# Substitutions in an antibody Fv against a Nitrososphaerota solute-binding protein

The target was a solute-binding protein family 3/N-terminal domain-containing protein from Nitrososphaerota.

Target sequence: MGIASAAEYIDFFVNLNMGENVPLISFVNNEKMVLKQKLENKNIPKEPLKKGIEILEQLAKEISEMGQDKVIEKYQK

Starting Fv, with each chain numbered sequentially: VH: QVQLVQSGAEVKKPGASVKVSCKASGYPIIVFGLHWVRQAPGQGLEWMGYIEMVDGDTKYNEKFKGKATMTSDTSASTAYMELSSLRSDDTAVYYCARSLISRGILLYWGQGTTVTVSS VL: DIVMTQSPSTLSASVGDRVTITCKASQSVSNNLAWYQQKPGKAPKLLISDASNRVSGVPSRFSGSGSGTEFTLTISSLQPDDFATYFCQQIYGGPFTFGQGTKLEIK

Modelled complex:
């Protein structure tokens, strides 16, 4: 299920010009925390949130392996 | 490349209802917030509320509670806003706009839907 | 509700002028303030987030400043494309209210 693609998170980060103030990894980790907090709500579907968290975890891994600039380039074809 | 495409203009009589749609093209927007903003002719922008598409959770500007009902269809990547008991002062352009759930900054906007309420 | 008050309501200026638009909040919103540009018949366009953060593609002649209750949008040298209506919005607390707008007119 494509709840949100990695490309959409990168698109927000780039178009909001957030890189002037925060590293991409900090943005990714904050968005992941927001989704994890929503998982604590008993009355909502958990699978879309889990997929979103997996996407953000993969982004964090890619940032660690190839750096912020390469990750941005990868998702902004 | 995210585009928000709204349903077409509507002309309604007082007392009727209208349902405006806002569809994300390109990518699913399930974990992002979708906001509704209205603009009456010659007037400024009014924030009406938002819906989190992942769970249907809503926050309404109190001014529009009872007037507006926001819903979503995540399988269609579409949000809806229904306006009930229309009056002439509901005549406006209604925009949808998208933000991250974490921050209500309205980066992407639909083209707007004109709703005209006249006798 | 947090009330956002813009001044002036209308501003007449010439190409090349430096203009400043002010937005005041009825209570502190920290830096949770965005600026939008709107041209007739078009949806608003985000210019500035977080009070001073110019979004991608926005010309450097646009700048935002302020925090707390008082914010400014400055256009350092007006271009023909800049004649539009400008809105501030606080995103600190719901409802996420807009200022009433400032119409920037030629001359």
């Amino acid at each position: 299920m494509g709840i949100a693609s990695a490309a959409e998170y990168i698109d927000f980060f780039v178009n909001l010009n957030m890189g002037e103030n925060v590293p991409l990894i900090s943005f990714v980790n904050n968005e992941k925390m927001v989704l994890k907090q929503k998982l604590e709500n008993k009355n909502i579907p958990k699978e879309p949130l889990k997929k979103g968290i997996e996407i953000l975890e993969q982004l964090a891994k890619e940032i660690s392996e190839m750096g912020q600039d390469k990750v941005i380039e990868k998702y902004q074809k | 490349q995210v585009q928000l495409v709204q349903s077409g203009a509507e002309v309604k009589k007082p007392g009727a209802s209208v349902k405006v749609s806002c569809k994300a093209s390109g990518y699913p927007i399930i974990v992002f917030g979708l906001h509704w903003v209205r603009q009456a002719p010659g007037q400024g922008l009014e924030w009406m509320g938002y819906i989190e598409m992942v769970d249907g959770d809503t926050k309404y500007n109190e001014k529009f509670k009872g007037k507006a009902t926001m819903t979503s269809d995540t399988s269609a990547s579409t949000a809806y806003m229904e306006l009930s008991s229309l009056r002439s002062d509901d005549t406006a352009v209604y925009y949808c706009a998208r933000s991250l759930i974490s921050r209500g900054i309205l980066l992407y906007w639909g083209q707007g839907t004109t709703v005209t309420v006249s006798s | 509700d947090i009330v956002m008050t813009q001044s002036p309501s209308t501003l007449s200026a010439s190409v090349g002028d430096r203009v400043t638009i002010t937005c005041k909040a009825s209570q502190s919103v920290s830096n949770n303030l965005a600026w939008y540009q709107q041209k007739p018949g078009k949806a608003p366009k985000l210019l500035i987030s977080d009070a001073s953060n110019r979004v991608s593609g926005v010309p450097s002649r646009f700048s935002g400043s302020g925090s707390g209750t008082e914010f400014t949008l400055t256009i350092s040298s007006l271009q023909p494309d800049d004649f539009a209506t400008y809105f501030c919005q606080q995103i600190y607390g719901g409802p996420f209210t807009f200022g009433q707008g400032t119409k920037l007119e030629i001359k």

All structures and effects on binding were computed, and none was measured experimentally.

## Heavy L107M and light V55L

The model said heavy L107M with light V55L greatly weakened the interface. Heavy L107 had rested against target F12, N15 and L16, and light V55 against L16 too. The candidate could not be placed reliably, so its contacts were unknown. Reshaping both side chains around target L16 may have spoiled a close hydrophobic fit.

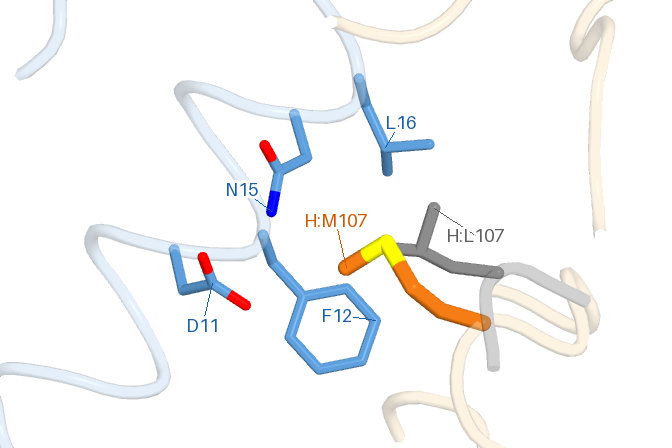
Heavy L107M, with the old side chain gray, the new one orange, and target D11, F12, N15 and L16 blue. Here and below, any dashes link polar atoms that lie close in one sampled model; the description keeps to bonds found in a majority of the models.

## Heavy I101F and light S56M

In the mutant with heavy I101F and light S56M, predicted binding was diminished. The phenylalanine kept contact with target K38 and reached V34. The methionine retained a backbone hydrogen bond with target N15 but, lacking a hydroxyl, lost serine's bond to the V14 backbone. The added packing may not have repaid that loss.

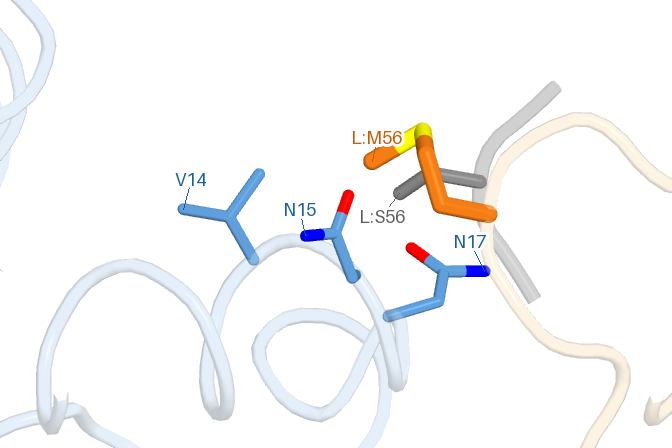
Light S56M beside target V14, N15 and N17.

## Heavy L100I and light S56L

A computed pass suggested that heavy L100I with light S56L hurt binding. Heavy L100 had touched target Y9, F12, F27 and E31. Isoleucine, which branches nearer the backbone, reached only F12 and F27, and heavy F32 lost target F12. Light L56 gave up the hydrogen bond to target V14, as methionine had. Either substitution could have been responsible.

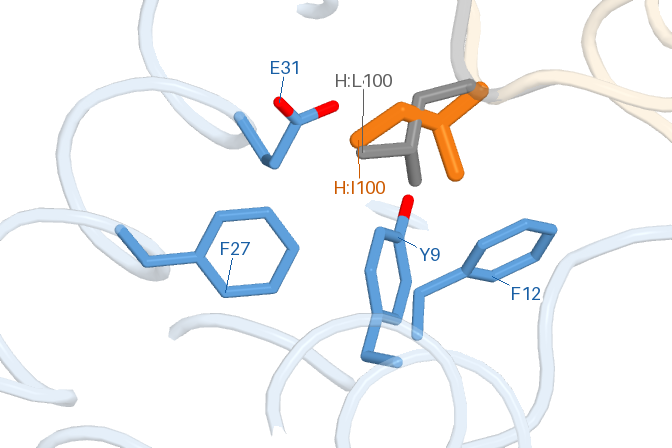
Heavy L100I among target Y9, F12, F27 and E31.

## Heavy I29W and light V55R

Relative to the parent sequence, heavy I29W with light V55R was predicted to bind about the same. Tryptophan, like isoleucine, only grazed target E8. The arginine gave up valine's contact with target L16 and just brushed N15, while heavy I101 lost target K38. The contacts did not explain why these losses were tolerated. Neither substitution was kept.

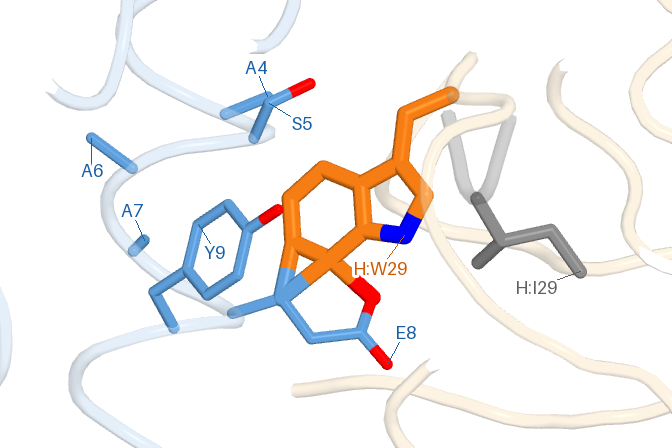
Heavy I29W near target A4 through Y9, with the old binder laid onto the new pose.

## Heavy S102R and I105F

According to the model, heavy S102R with I105F severely weakened the interface. Heavy S102 had hydrogen-bonded to target E31 and touched V34, while heavy I105 skimmed target L16. No dependable pose emerged. Arginine can pair with glutamate, but there may have been too little room for one or both larger side chains.

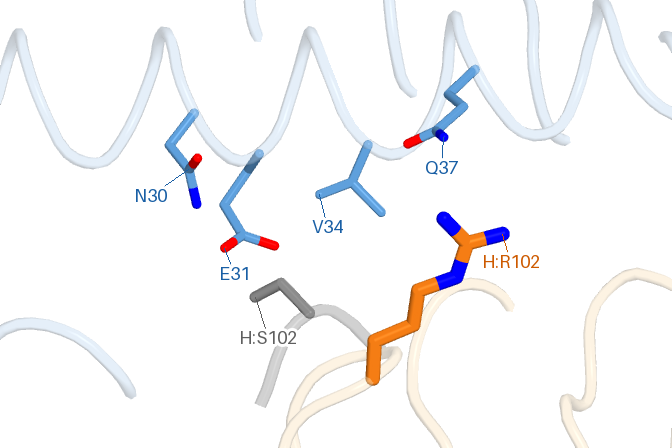
Heavy S102R beside target N30, E31, V34 and Q37.

## Heavy L107Y and light N53M

The candidate carrying heavy L107Y and light N53M showed reduced binding in the prediction. The tyrosine hydrogen-bonded to target N15 but abandoned leucine's packing with F12 and L16, and heavy Y108 lost its own bond to N15. Light M53 traded a hydrogen bond to the target L16 backbone for contact with E20. Heavy F32 and L100 also lost contacts, suggesting a wider disturbance.

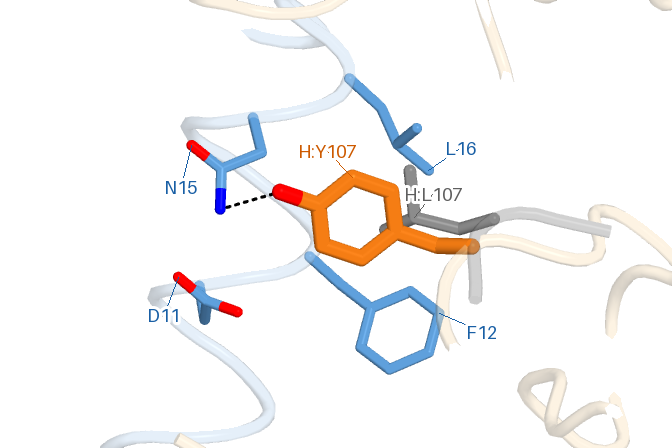
Heavy L107Y with target D11, F12, N15 and L16.

## Heavy P28Y and F32R

On modeling, heavy P28Y with F32R seemed to hurt binding. Heavy F32 had nestled against target E8, Y9 and F12, whereas arginine only brushed V34. Heavy Y28 lost proline's contact with target G2 and scarcely reached A4 and S5. Heavy Y27 and L100 shed contacts too. A charged side chain was plausibly a poor replacement for a ring beside two target aromatics.

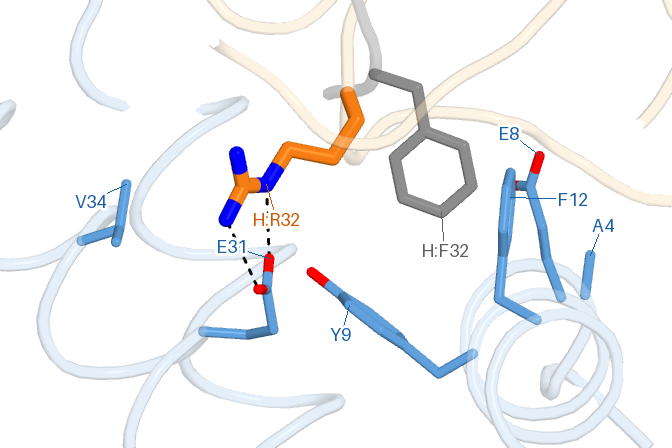
Heavy F32R with target E8, Y9, F12 and V34.

## Heavy S102Y and L107F

Against the parent sequence, heavy S102Y with L107F was expected to bind far worse. Rings replaced the serine bonded to target E31 and the leucine lying against target F12, N15 and L16. The resulting pose was too uncertain to interpret, although crowding would fit the earlier results at both positions.

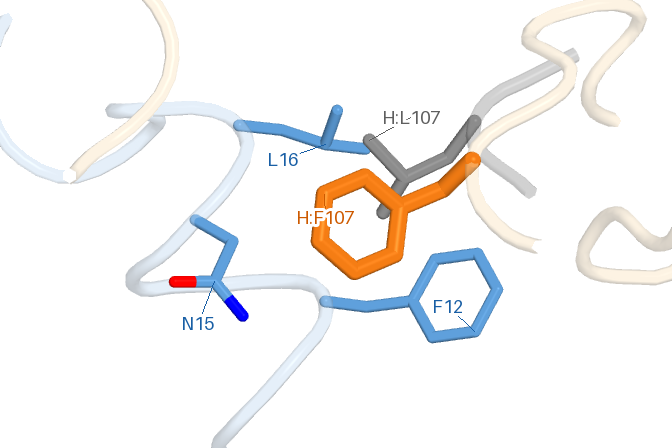
Heavy L107F beside target F12, N15 and L16.

## Heavy L100W and R103Q

The model indicated a much weaker interface for heavy L100W with R103Q, and gave no trustworthy placement. Heavy R103 had only grazed target M18, whereas heavy L100 sat among target Y9, F12, F27 and E31. Tryptophan overfilling that site seemed the likelier cause, though it was not tested alone.

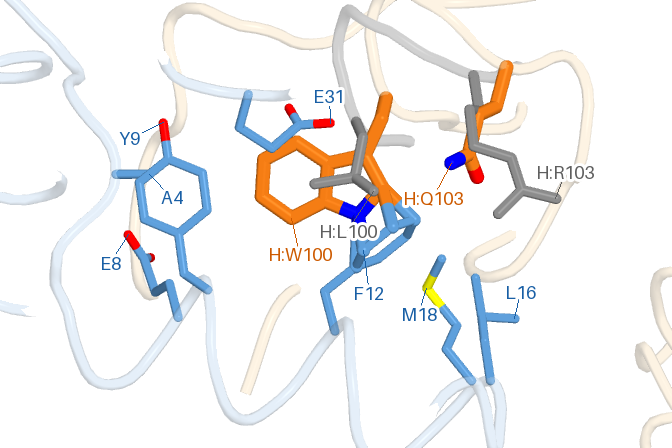
Heavy L100W and R103Q with target Y9, F12, M18 and E31.

## Heavy I105V and light N53T

With heavy I105V and light N53T, predicted binding was enhanced. The smaller valine settled against target L16, which isoleucine had hardly reached. Light T53 exchanged the hydrogen bond to the target L16 backbone for one to N21 and touched N17. Heavy R103 gained target M18, although heavy L100 lost target E31 and light S56 its bond to target V14. Compact side chains may have let the loops seat more closely. Both substitutions entered the parent sequence.

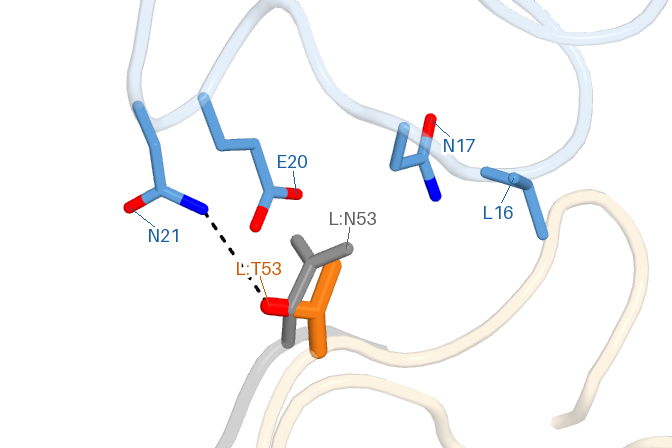
Light N53T beside target L16, N17, E20 and N21.

## Heavy E52D and L100P

A computed check of heavy E52D with L100P pointed to a large loss of binding. The shorter aspartate kept the salt bridge to target K38. Proline held target F12 but lost Y9 and F27, while heavy V54 lost target P48 and heavy R103 lost target M18. Proline's short reach and constrained backbone offered the more plausible explanation.

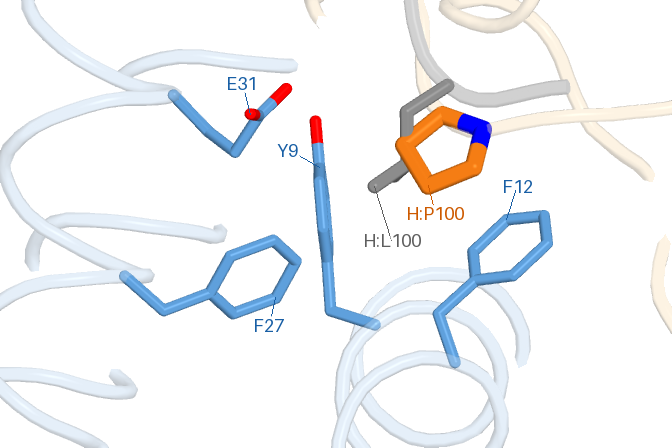
Heavy L100P among target Y9, F12, F27 and E31.

## Heavy M53P and S102T

Compared with the parent sequence, heavy M53P with S102T was predicted to bind better. Threonine kept the hydrogen bond to target E31 and, with its extra methyl group, packed against E31 and V34. Neither residue at heavy 53 made a steady contact, so any benefit from proline was presumably through loop shape. Heavy D55 added packing with target K38 and light S56 regained its bond to target V14, while light T53 lost its bond to target N21. Both substitutions were carried forward.

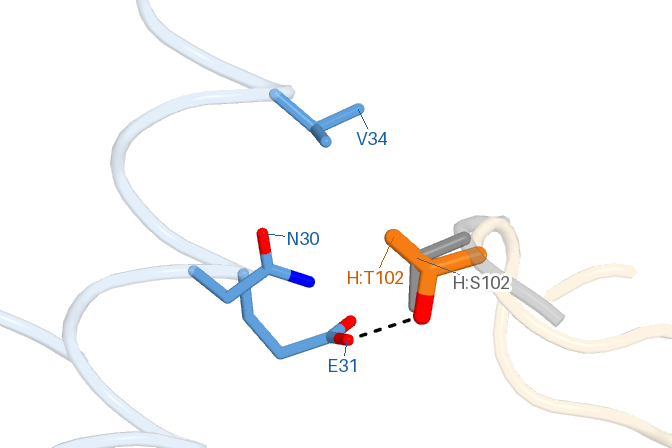
Heavy S102T beside target N30, E31 and V34.

## Heavy Y27M and D55G

The model said heavy Y27M with D55G weakened the interface. In the parent sequence, heavy Y27 touched target A4, A7 and E8 and hydrogen-bonded to D11, but methionine kept only E8. Glycine removed the salt bridge to target K38 and most contact with I44. Light S56 also lost its bond to target V14. Losing these polar interactions probably contributed.

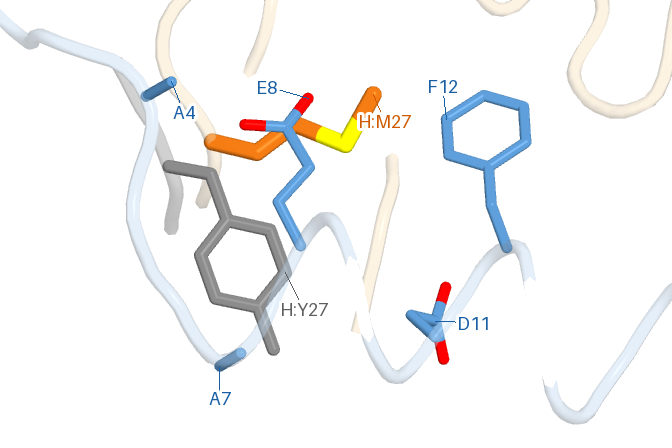
Heavy Y27M with target A4, A7, E8 and D11.

## Heavy V31Y and G104P

The mutant bearing heavy V31Y and G104P had improved computed binding. Valine had touched only target Y9. Tyrosine spanned target S5, Y9, P48 and G52 and hydrogen-bonded to the backbone of P48 and G52, bridging two helices. Heavy 104 made no steady contact before or after, though proline may have stiffened CDR-H3. Heavy L100 gained target M18 and heavy Y108 a bond to target D11, while heavy Y27 and L107 lost some packing. Both substitutions joined the parent sequence.

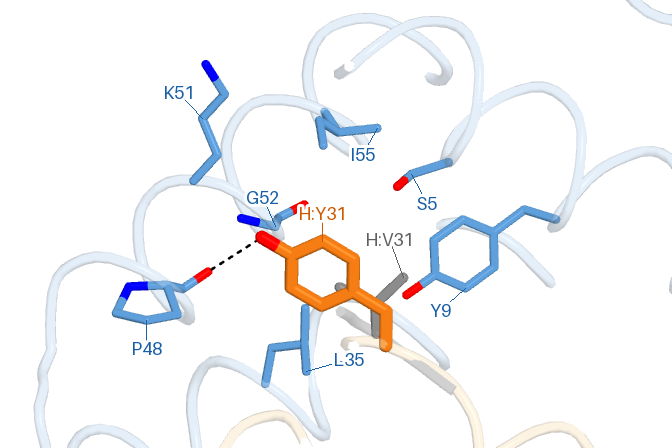
Heavy V31Y among target S5, Y9, P48 and G52.

## Heavy F32L and L100Q

In a modeling pass, heavy F32L with L100Q appeared to hurt binding badly. Heavy F32 had lain against target E8, Y9 and F12, and heavy L100 against target F12, M18 and F27. No reliable pose remained. Removing a ring and adding a polar amide likely undermined the hydrophobic cluster around target F12.

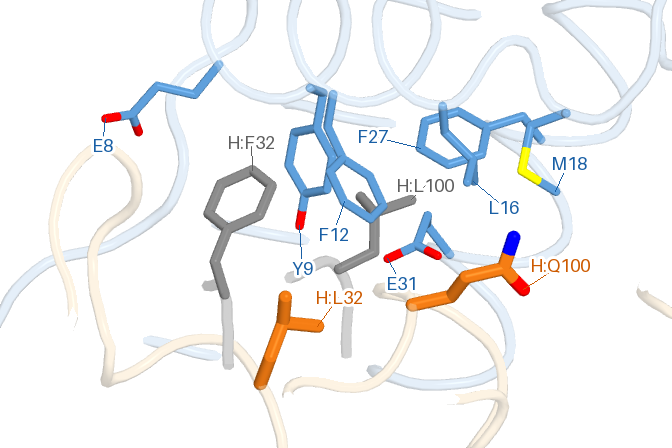
Heavy L100Q and F32L with target Y9, F12, M18 and F27.

## Heavy S99W and light T53K

Relative to the parent sequence, heavy S99W with light T53K was expected to bind much worse. Heavy S99 had only skimmed target F12, while light T53 touched target N17 and was again bonded to N21. The candidate's placement was uncertain. Tryptophan may have crowded CDR-H3, or lysine may have been too long for threonine's site.

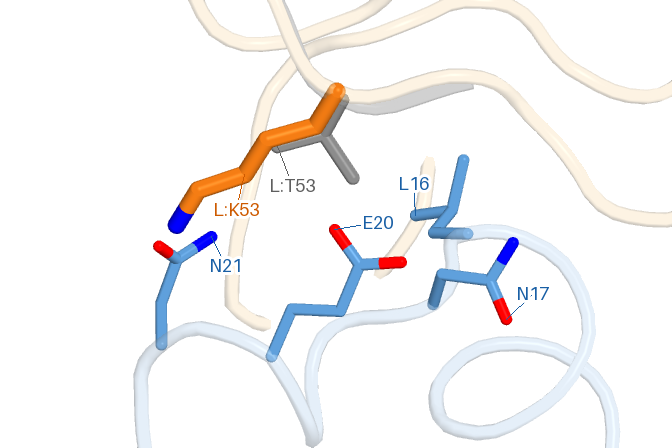
Light T53K near target L16, N17, E20 and N21, with the candidate laid onto the earlier design's pose.

## Heavy Y27V and S99N

The model found that heavy Y27V with S99N sharply weakened the interface. Heavy Y27 no longer made steady contact in the parent sequence, whereas valine reached target E8. Asparagine, like serine, only brushed target F12. These contacts did not explain the decline.

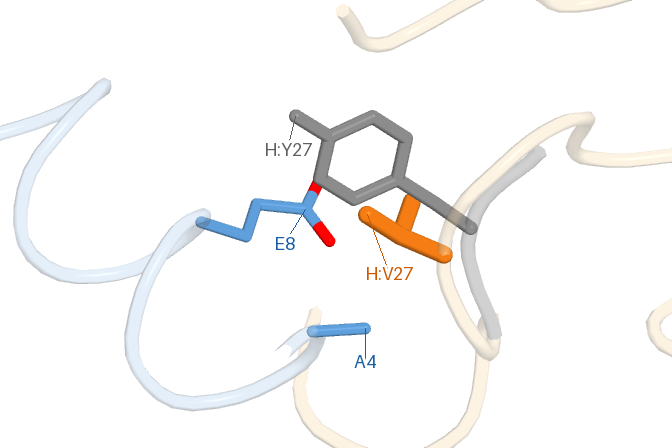
Heavy Y27V beside target A4 and E8.

## The resulting Fv

The best design combined heavy V31Y, M53P, S102T, G104P and I105V with light N53T. It was predicted to bind far better than the starting Fv, with a confidently modeled interface.

Final sequence: VH: QVQLVQSGAEVKKPGASVKVSCKASGYPIIYFGLHWVRQAPGQGLEWMGYIEPVDGDTKYNEKFKGKATMTSDTSASTAYMELSSLRSDDTAVYYCARSLITRPVLLYWGQGTTVTVSS VL: DIVMTQSPSTLSASVGDRVTITCKASQSVSNNLAWYQQKPGKAPKLLISDASTRVSGVPSRFSGSGSGTEFTLTISSLQPDDFATYFCQQIYGGPFTFGQGTKLEIK

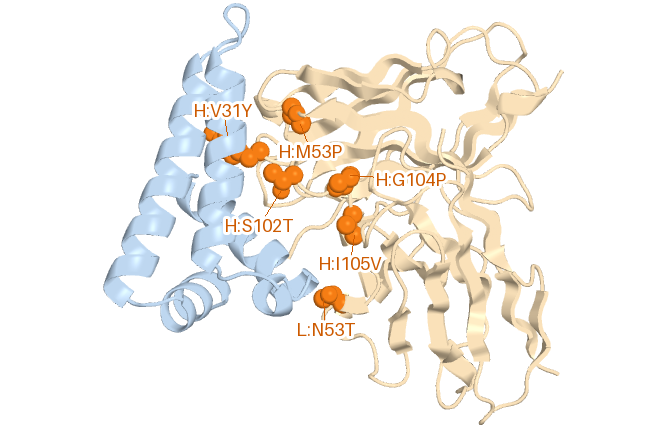
The final complex, with the target pale blue, the binder pale orange, and side chains that differ from the start as orange spheres.

## What the predictions favored

The predictions favored a hydrophobic center around target F12, with an aromatic ring at heavy 32 and leucines at heavy 100 and 107. Around it, acidic heavy E52 and D55 paired with target K38, basic heavy R98 paired with target E8, and heavy Y108 hydrogen-bonded to target D11 and N15.

Hydroxyl-bearing side chains of suitable length appeared to fit the surrounding sites: tyrosine at heavy 31 for the target P48 and G52 backbone, threonine at heavy 102 for target E31, threonine at light 53 for target N21, and serine at light 56 for the target V14 backbone. Valine at heavy 105 and prolines at heavy 53 and 104 accompanied gains, though paired substitutions left individual credit uncertain.

The predictions argued against replacing heavy F32, L100 or L107, even with similar residues. They also disfavored enlarging heavy 99, placing bulky side chains at heavy 102 or 105 or long ones at light 53, and removing the hydroxyl at light 56.